# Side-chain swaps in a minibinder against a DUF411 domain-containing protein

The binder covered a surface made of several strands, a short helix and the neighboring loops of a bacterial DUF411 domain-containing protein. This surface mixed nonpolar side chains with exposed backbone and positively charged residues. All structures and binding effects described here were computed, and none was measured.

Target sequence: MLKNLMMLAVGPALLLVPGMGTAAERPAGVMYKNPGCECCDGHAEALRRAGLDLRVVASDNLADLKTRAGVPARLQGCHTILIGGHAVEGHVPVAAIQRLLAQKRAVRGIALPGMPAGSPGMGGAKAAPFKVMSFGAQGTQIFAVE

Starting binder, 85 residues: GEEESGLSEEEREMDAVIYEFYMEFVRDLVELHREGGLSEAERAEYRDYVDRSGRFVRDYARKYNDEAARRAARAIREFRRELDR

Structure prediction before any mutation:
Amino acid sequence: MLKNLMMLAVGPALLLVPGMGTAAERPAGVMYKNPGCECCDGHAEALRRAGLDLRVVASDNLADLKTRAGVPARLQGCHTILIGGHAVEGHVPVAAIQRLLAQKRAVRGIALPGMPAGSPGMGGAKAAPFKVMSFGAQGTQIFAVE
Amino acid sequence: GEEESGLSEEEREMDAVIYEFYMEFVRDLVELHREGGLSEAERAEYRDYVDRSGRFVRDYARKYNDEAARRAARAIREFRRELDR
């Protein structure tokens, strides 16, 4: 008699999560990018080296993805990562992504606009600190300066 | 209808990724709330996130006629009410 205990467990996750047909290893998240974006691939590679392996998907429907993920229009860039229940927009430094995933904070996501030189996947020398912005219900705020 | 059955594999995959994105976020919030409780300020901040997540999960459940997603949508509504108490 498998009973009613499901009511107690909004997140008894163990039953909801393991999707029996799923591969043994899952990527840490998914990157959606514009087709042909090489700097996006470079960002994914930097994250892979740090242990954050992403499935990379080229899509012509990126604007819709960004809207559905809650990325504000003025922070939108060439790629969006969905990872750990958060959206990561643009060439956000690896350390900022790792900090986001460790903190369990209620932000929809973080962004680094403008593709600044020296950011992950971008060439050139870093000329200024990277202002990583958080976004969500409380608006846009500085999340990290790297 | 044919339009509904004409969903591409790409569209279905993206919808599933976004569904899991919202489910991961809500599961983390439920754990935080139940481990130590959220402050009143935190509950107010999270309300919008839970509302948006619930809409997405409900829409996914309807689009794919997915019973597990319907159960998840109901559970999210129950959690949303907990945030109002």
């Amino acid at each position: 008699m498998l009973k009613n205990l499901m009511m107690l467990a909004v997140g008894p996750a163990l039953l909801l999560v393991p999707g029996m047909g799923t591969a043994a290893e899952r990527p840490a998240g998914v990157m959606y990018k514009n087709p042909g974006c090489e700097c996006c691939d470079g960002h994914a590679e930097a994250l892979r080296r740090a242990g954050l392996d992403l499935r990379v998907v080229a899509s012509d429907n990126l604007a819709d993805l960004k809207t559905r993920a809650g990325v504000p229009a003025r922070l939108q860039g060439c790629h969006t990562i969905l990872i750990g229940g958060h959206a990561v927009e643009g060439h956000v430094p690896v350390a900022a992504i790792q900090r986001l995933l460790a903190q369990k904070r209620a932000v929809r996501g973080i962004a680094l606009p403008g593709m600044p030189a020296g950011s992950p996947g971008m060439g050139g020398a870093k000329a200024a600190p990277f202002k990583v912005m958080s976004f969500g219900a409380q608006g846009t705020q500085i999340f990290a300066v790297e | 209808g044919e339009e509904e059955s004409g969903l591409s594999e790409e569209e279905r995959e993206m919808d599933a990724v976004i569904y899991e994105f919202y489910m991961e976020f809500v599961r983390d919030l439920v754990e935080l709330h139940r481990e130590g409780g959220l402050s009143e300020a935190e509950r107010a901040e999270y309300r919008d996130y839970v509302d948006r997540s619930g809409r997405f999960v409900r829409d996914y459940a309807r689009k794919y006629n997915d019973e597990a997603a319907r159960r998840a949508a109901r559970a999210i509504r129950e959690f949303r009410r907990e945030l109002d108490r």

The binder's first helix ran from target Val30 and Tyr32, past Leu65 and Arg68, to the loop bearing Lys104, where its second helix also met the target. Each step was made on the template, meaning the best design up to that point. All swaps refer to the binder.

## The first helix and its neighbors

In step 1, with E3S/M14E, the predicted affinity for the target fell sharply. Binder position 3, in a loop, had no lasting target contact in either form. Met14, in the first helix, had rested against target Tyr32 and Leu65. Glu14 still reached both and added a salt bridge to target Arg68, but this probably did not repay the cost of placing a charge against nonpolar side chains. The starting design remained the template.

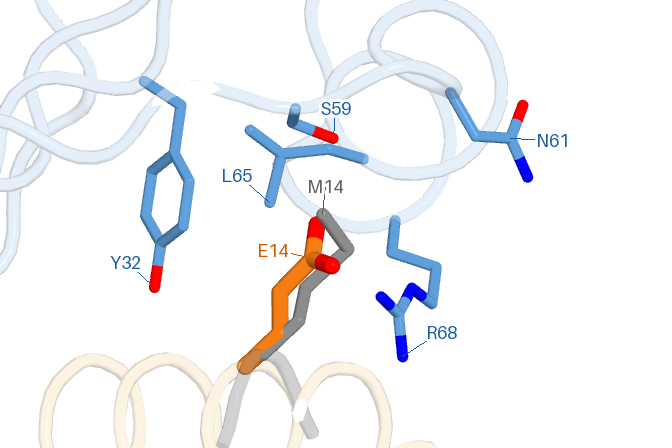
M14E is shown near target Tyr32, Leu65 and Arg68, with the old side chain in gray, the new one in orange and target residues in blue. These views use one predicted model apiece and draw its polar contacts as dashes; the description keeps to bonds found in a majority of the models.

When it came to I18L/Y22R/V26I in step 2, modelled binding got better, and the variant became the template. All three swaps lay in the first helix. Leu18, like the isoleucine, leaned on target Leu65 and Arg68. Arg22 kept the tyrosine's hydrogen bond to the target Arg68 backbone but gave up its contact with Arg108, while position 26 stayed clear of the target. Elsewhere, binder Tyr46 met target Arg108, and binder Glu10 hydrogen-bonded to target Ser59. Leucine's different branching may have fitted better, although no swap was tested alone.

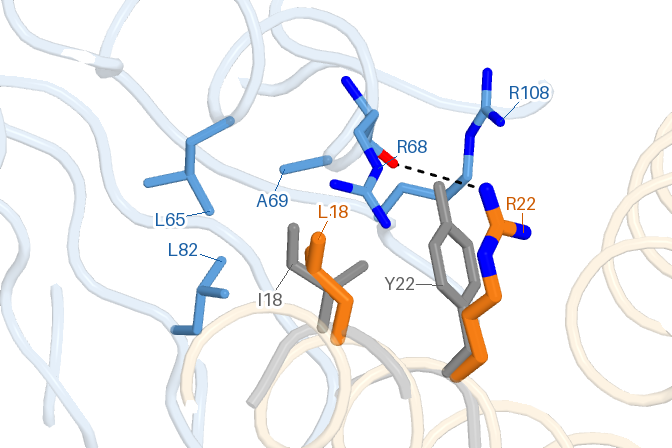
I18L/Y22R is shown with target Leu65, Arg68, Ala69 and Arg108.

In step 3, E9P/F25K likely made the design a tighter binder than the template, which it replaced. Both sites were in the first helix, where position 9 made no lasting target contact. Phe25 had spread across target Gly85, His86 and Ala106 through Arg108. Lys25 lay along Gly85 and Val107 and hydrogen-bonded to the Ala106 backbone, which a phenyl ring cannot do.

The binder also shifted. Its Leu29 and Glu45 reached target Val107, and its Tyr46 bonded to the target Arg105 backbone, while the hydrogen bonds from binder Glu10 and Glu24 disappeared. The gain may have come from this new seating as a whole.

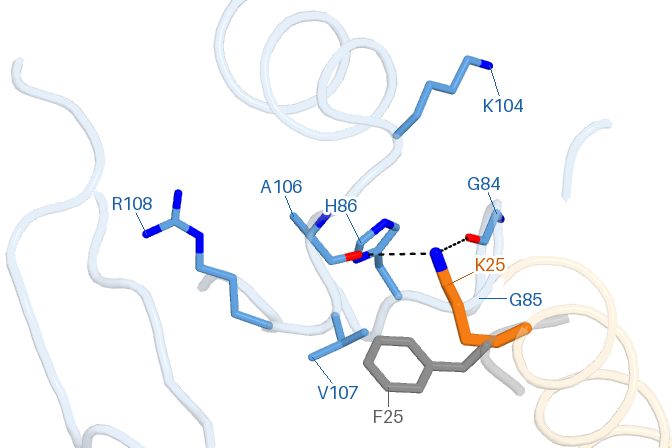
F25K is shown with target Gly85, His86, Ala106, Val107 and Arg108.

Step 4 introduced V17I/Y49W, and affinity was expected to decrease. Ile17, in the first helix, touched target Val30 and Tyr32 as the valine had. In the second helix, Tyr49 had met target Val107, whereas Trp49 met Arg108. The binder moved, gaining a salt bridge from its Asp48 to target Arg108 but losing Lys25's backbone hydrogen bond and the Leu29 and Glu45 contacts with target Val107. The added bulk may have unseated it, and neither swap was kept.

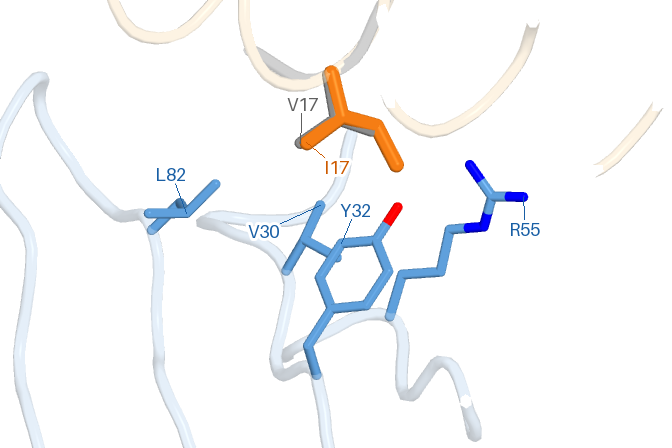
V17I is shown with target Val30, Tyr32, Arg55 and Leu82, with the old binder overlaid on the new pose.

With L29I/R34L in step 5, both in the first helix, computed affinity stayed about where it was. Ile29 preserved the leucine's contact with target Val107, suggesting that either nonpolar isomer could serve, and position 34 engaged the target in neither form. The binder shifted so that its Glu45 traded target Val107 for a salt bridge to Arg108 and a hydrogen bond to the Ala137 backbone. The template was unchanged.

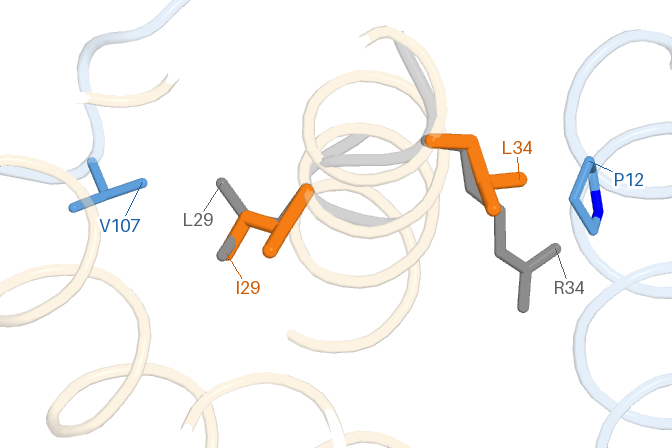
L29I/R34L is shown with target Pro12 and Val107, with the old binder superimposed on the new pose.

## Along the main contact face

For L18V/L32M in step 6, predicted binding got much worse, and the swaps were dropped. In the template's first helix, Leu18 sat against target Leu65 and Arg68, and Leu32 against Arg105. The variant could not be placed reliably on the target, so its contacts were unknown. Valine may have been too short to fill the space at position 18, though the methionine could also have contributed.

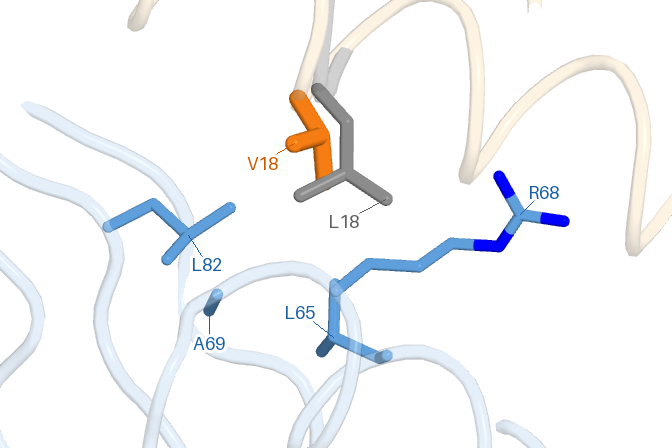
L18V is shown with target Leu65, Arg68, Ala69 and Leu82.

In step 7, M14F/R22Y/K25V likely made the design a far looser binder, and it was set aside. No dependable binding arrangement emerged. These first-helix swaps replaced the flexible Met14 beside target Tyr32 and Leu65 with a rigid ring, and removed the Lys25 amine that bonded to the target Ala106 backbone. Tyr22 had bonded to the target Arg68 backbone in the starting design, as Arg22 did here, so the other two swaps seemed the likelier causes.

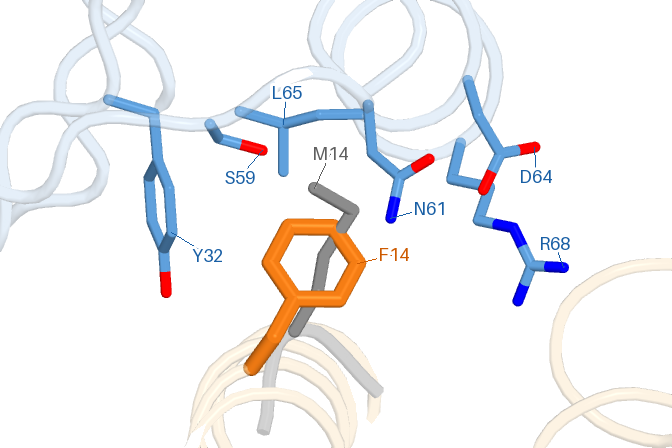
M14F is shown with target Tyr32, Asp64, Leu65 and Arg68.

Step 8 brought D15E/L32K/E45D, with which affinity would probably decrease steeply. In the first helix, Asp15 had formed a salt bridge with target Arg68, and Leu32 had touched Arg105. In the second, Glu45 had lain against target Val107. The variant's position was uncertain, and it was not kept. Lys32 may have been repelled by the target's basic loop, while both acidic swaps preserved charge but altered reach.

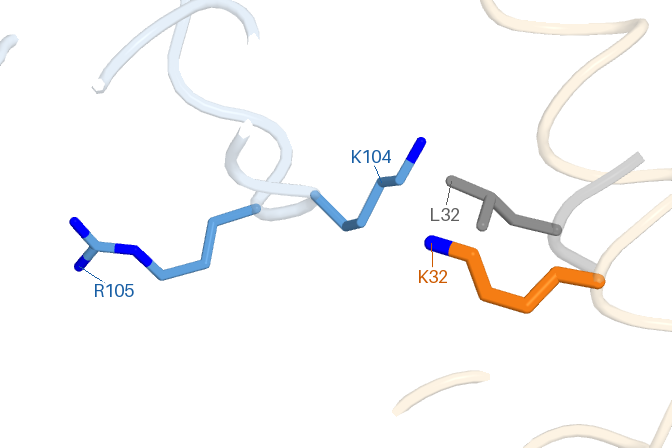
L32K is shown with target Lys104 and Arg105.

With F21M/L29D in step 9, modelled affinity fell far below that of the template, which stayed in place. Phe21, midway along the first helix, had covered target Leu82, Gly85, His86 and Ala87, and Leu29 had covered Val107. No trustworthy complex was obtained. Methionine lacks the ring's broad face, and aspartate is a poor partner for valine, so either swap could have been responsible.

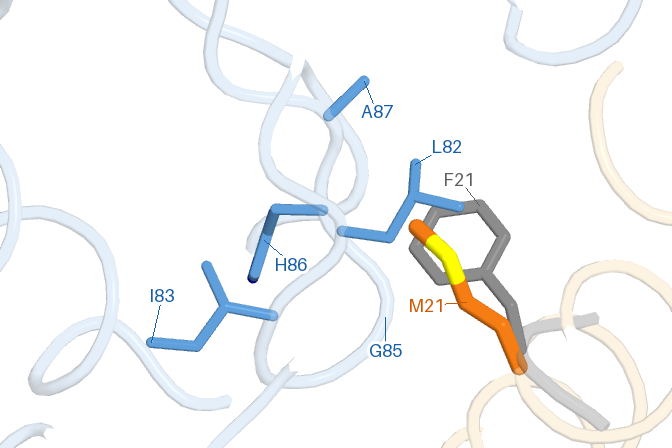
F21M is shown with target Leu82, Gly85, His86 and Ala87, with the variant overlaid on the earlier pose.

As for M14V/R27L/E78L in step 10, computed binding got much worse, and the variant, which had no well-defined position on the target, was discarded. Binder Arg27 in the first helix and Glu78 in the third had made no lasting target contact. That pointed toward position 14, where valine may have lacked the length to reach target Tyr32 and Leu65, although the new leucines could have affected the binder's fold.

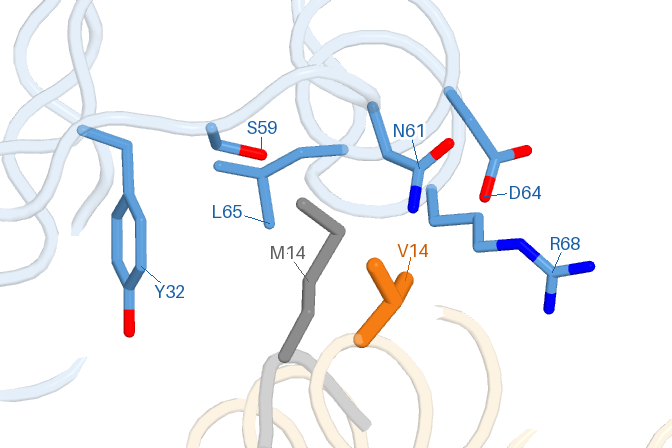
M14V is shown with target Tyr32, Asn61, Leu65 and Arg68.

## The glycine turn, the binder's loops and the Tyr32 patch

In step 11, E24V/V50A likely made the design a tighter binder, and it became the template. Glu24, in the first helix, had held no stable target contact since step 3, whereas Val24 settled against target Gly84. Glycine leaves its backbone exposed, which may suit a compact nonpolar neighbor. Position 50, in the second helix, remained away from the target but may have contributed indirectly. Binder Glu45 also gained contact with target Gln138.

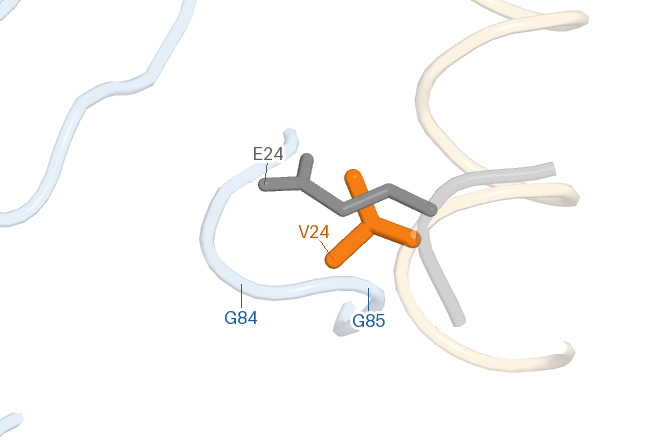
E24V is shown with target Gly84 and Gly85.

Step 12 introduced M14E/D66S, and affinity was expected to drop steeply. Binder Asp66 lay in a loop without lasting target contact, while Met14 again rested on target Tyr32 and Leu65. The variant could not be positioned with confidence and was not retained. As in step 1, a charge on this nonpolar patch was the probable cause.

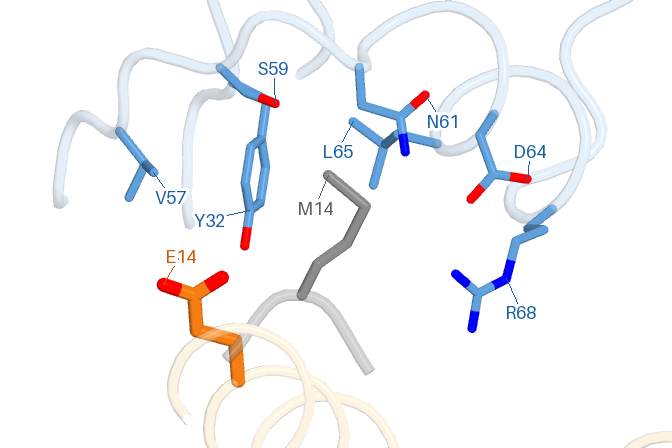
M14E is shown with target Tyr32, Asp64, Leu65 and Arg68, with the variant superimposed on the earlier pose.

With G37P/K63R in step 13, predicted affinity fell, and the template stood. Binder Gly37, in the loop after the first helix, had hydrogen-bonded through its backbone to target Arg105. Pro37 lost this bond, perhaps because its ring restricted the loop's shape. In the second helix, Lys63 had been clear of the target, but Arg63 brought its positive charge near target Arg68. Binder Leu18 also lost touch with target Ala69, and binder Glu45 with target Val107.

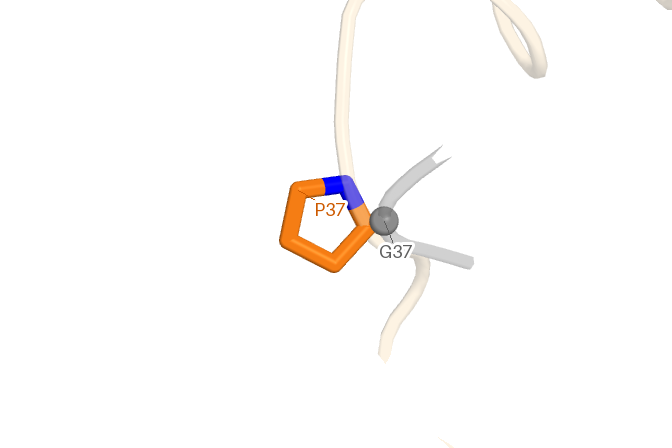
G37P is shown with no target residue near enough to be drawn.

When it came to M14E/K25Q in step 14, modelled binding got much worse, with no reliable placement, and the swaps were dropped. Lys25 had lain along target Gly85, His86 and Val107, hydrogen-bonding to His86 and the Ala106 backbone. The shorter, neutral glutamine might not have reproduced this. However, replacing Met14 at target Tyr32 and Leu65 could have accounted for the whole loss.

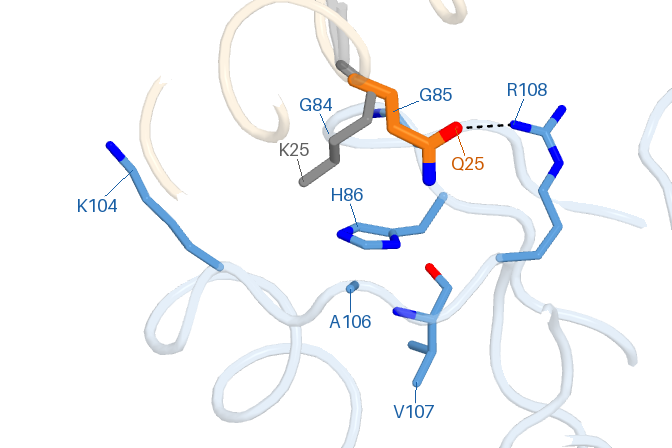
K25Q is shown with target Gly85, His86, Ala106 and Val107.

In step 15, E4A/M14E likely made the design a far looser binder, leaving the template as it was. Binder position 4, in a loop, stayed off the target. Unlike the methionine, Glu14 missed target Tyr32. It kept Leu65 and formed a salt bridge with Arg68, but also approached the like-charged Asp64. Binder Phe21 lost target Ala69, and binder Lys25 lost target His86 while gaining other loop contacts. Once more, the salt bridge appeared a poor substitute for nonpolar cover.

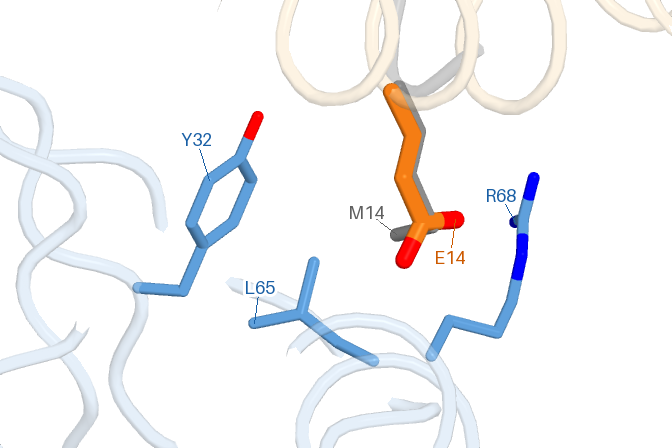
M14E is shown with target Tyr32, Leu65 and Arg68, with the old binder overlaid on the new pose.

## Around the target's basic loop and short helix

Step 16 brought V24T/L38K, with which affinity would probably decrease. Thr24 touched target Gly85 as well as Gly84, but put a hydroxyl where valine had a methyl group. In the binder's loop, Leu38 had grazed target Arg105, whereas Lys38 held no contact and added positive charge to a basic region. Binder Lys25 switched backbone partners from target Ala106 to Arg105 and Val107, and binder Leu29 slid from target Val107 to Ala106. Either swap may have caused this disturbance, and neither was kept.

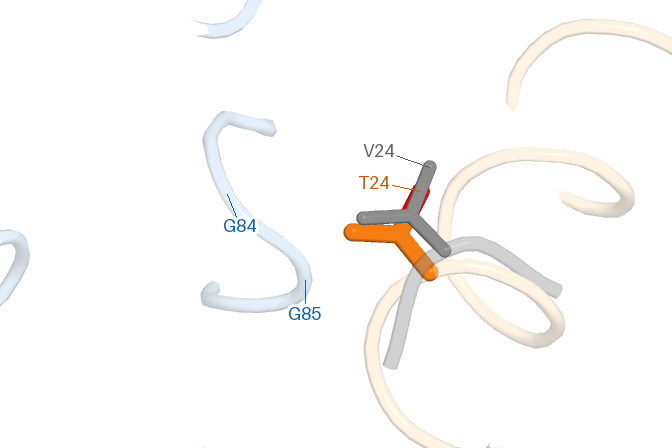
V24T is shown with target Gly84 and Gly85.

With V24L/E45R/D48A in step 17, computed affinity fell sharply, and the variant, whose placement was unresolved, was set aside. Val24 had touched target Gly84. In the second helix, Glu45 had met target Val107 and hydrogen-bonded to Gln138, while Asp48 had met Ala137. Removing both acids and adding an arginine probably worked against this positively charged part of the target.

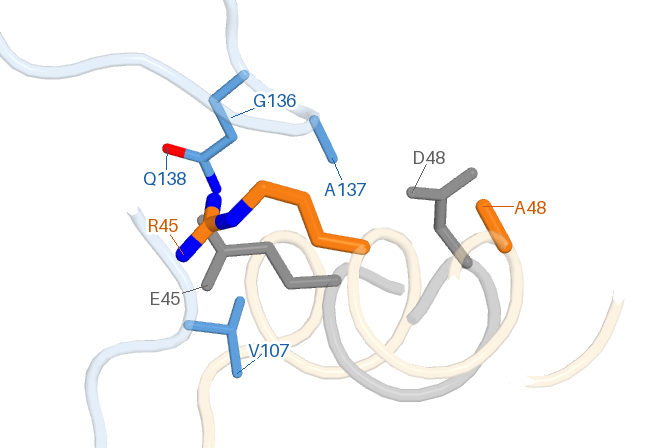
E45R/D48A is shown with target Val107, Ala137 and Gln138, with the variant superimposed on the earlier pose.

For V24L/L38M in step 18, predicted binding got worse, and the template stayed. Leu24 still touched target Gly84, and Met38 only brushed Arg105, as the leucine had. These contacts did not explain the loss, but binder Lys25 left target His86 and gained a bond to the Lys104 backbone. The milder decline than in step 17 suggested that the second-helix swaps had added to the damage there.

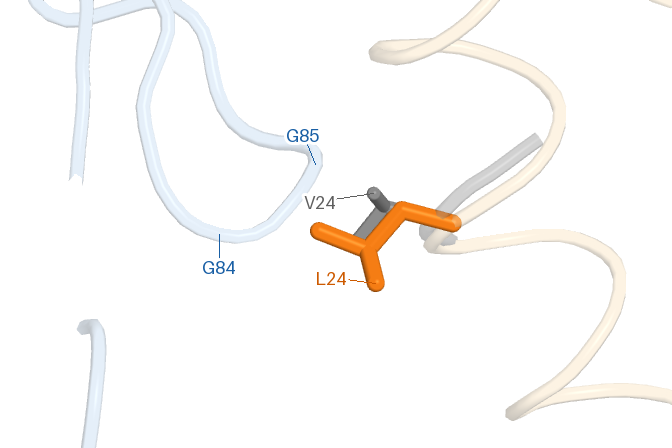
V24L is shown with target Gly84 and Gly85.

In step 19, L18E/E42W likely made the design a far looser binder, and it was not kept. Leu18 had nestled among target Leu65, Arg68 and Ala69, and Glu42, in the second helix, had formed a salt bridge with target Arg105. No credible complex was modelled. One swap put a charge at a largely nonpolar site and the other removed a complementary charge, so either could have been costly.

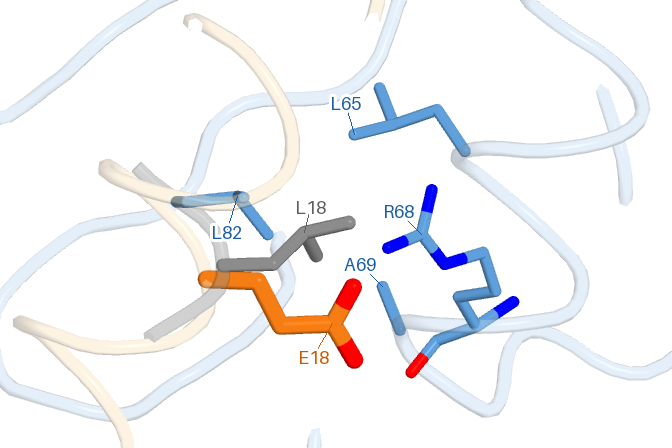
L18E is shown with target Leu65, Arg68, Ala69 and Leu82, with the variant overlaid on the earlier pose.

## The interface as a whole

The best design overall came from step 11 and carried E9P/I18L/Y22R/E24V/F25K/V26I/V50A. It was predicted to bind far better than the starting design, with a confidently modelled interface.

Final sequence: GEEESGLSPEEREMDAVLYEFRMVKIRDLVELHREGGLSEAERAEYRDYADRSGRFVRDYARKYNDEAARRAARAIREFRRELDR

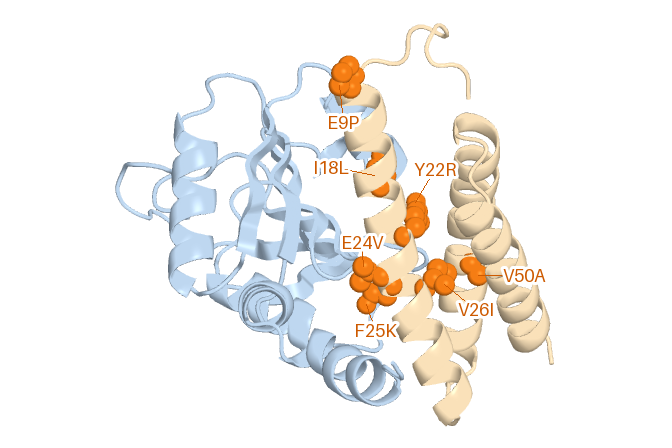
The final complex is shown with the target in pale blue, the binder in pale orange and the side chains that differ from the start as orange spheres.

Because swaps always came in groups, preferences at single positions remained inferences. The predictions favored a nonpolar strip along the binder's first helix: Met14 and Val17 at target Tyr32, Leu18 at Leu65 and Ala69, and the Phe21 ring over Leu82 and Gly85 through Ala87. They also favored a compact valine at binder position 24 against target Gly84, and leucine or isoleucine at position 29 against target Val107.

Around this strip, the favored design offered hydrogen bonds to exposed target backbone, from binder Arg22 to Arg68, Lys25 to Ala106 and Tyr46 to Arg105. Binder Glu13, Asp15 and Glu42 paired with target Arg55, Arg68 and Arg105, respectively. Binder Gly37 bonded to target Arg105, and binder Glu45 to target Gln138.

The predictions disfavored glutamate at binder position 14 most consistently, even when it formed a salt bridge. They also weighed against designs with a ring or short side chain there, valine at 18, acids at 18 or 29, methionine at 21, proline at 37, or added positive charge at 32, 38 or 45 near the target's basic loop.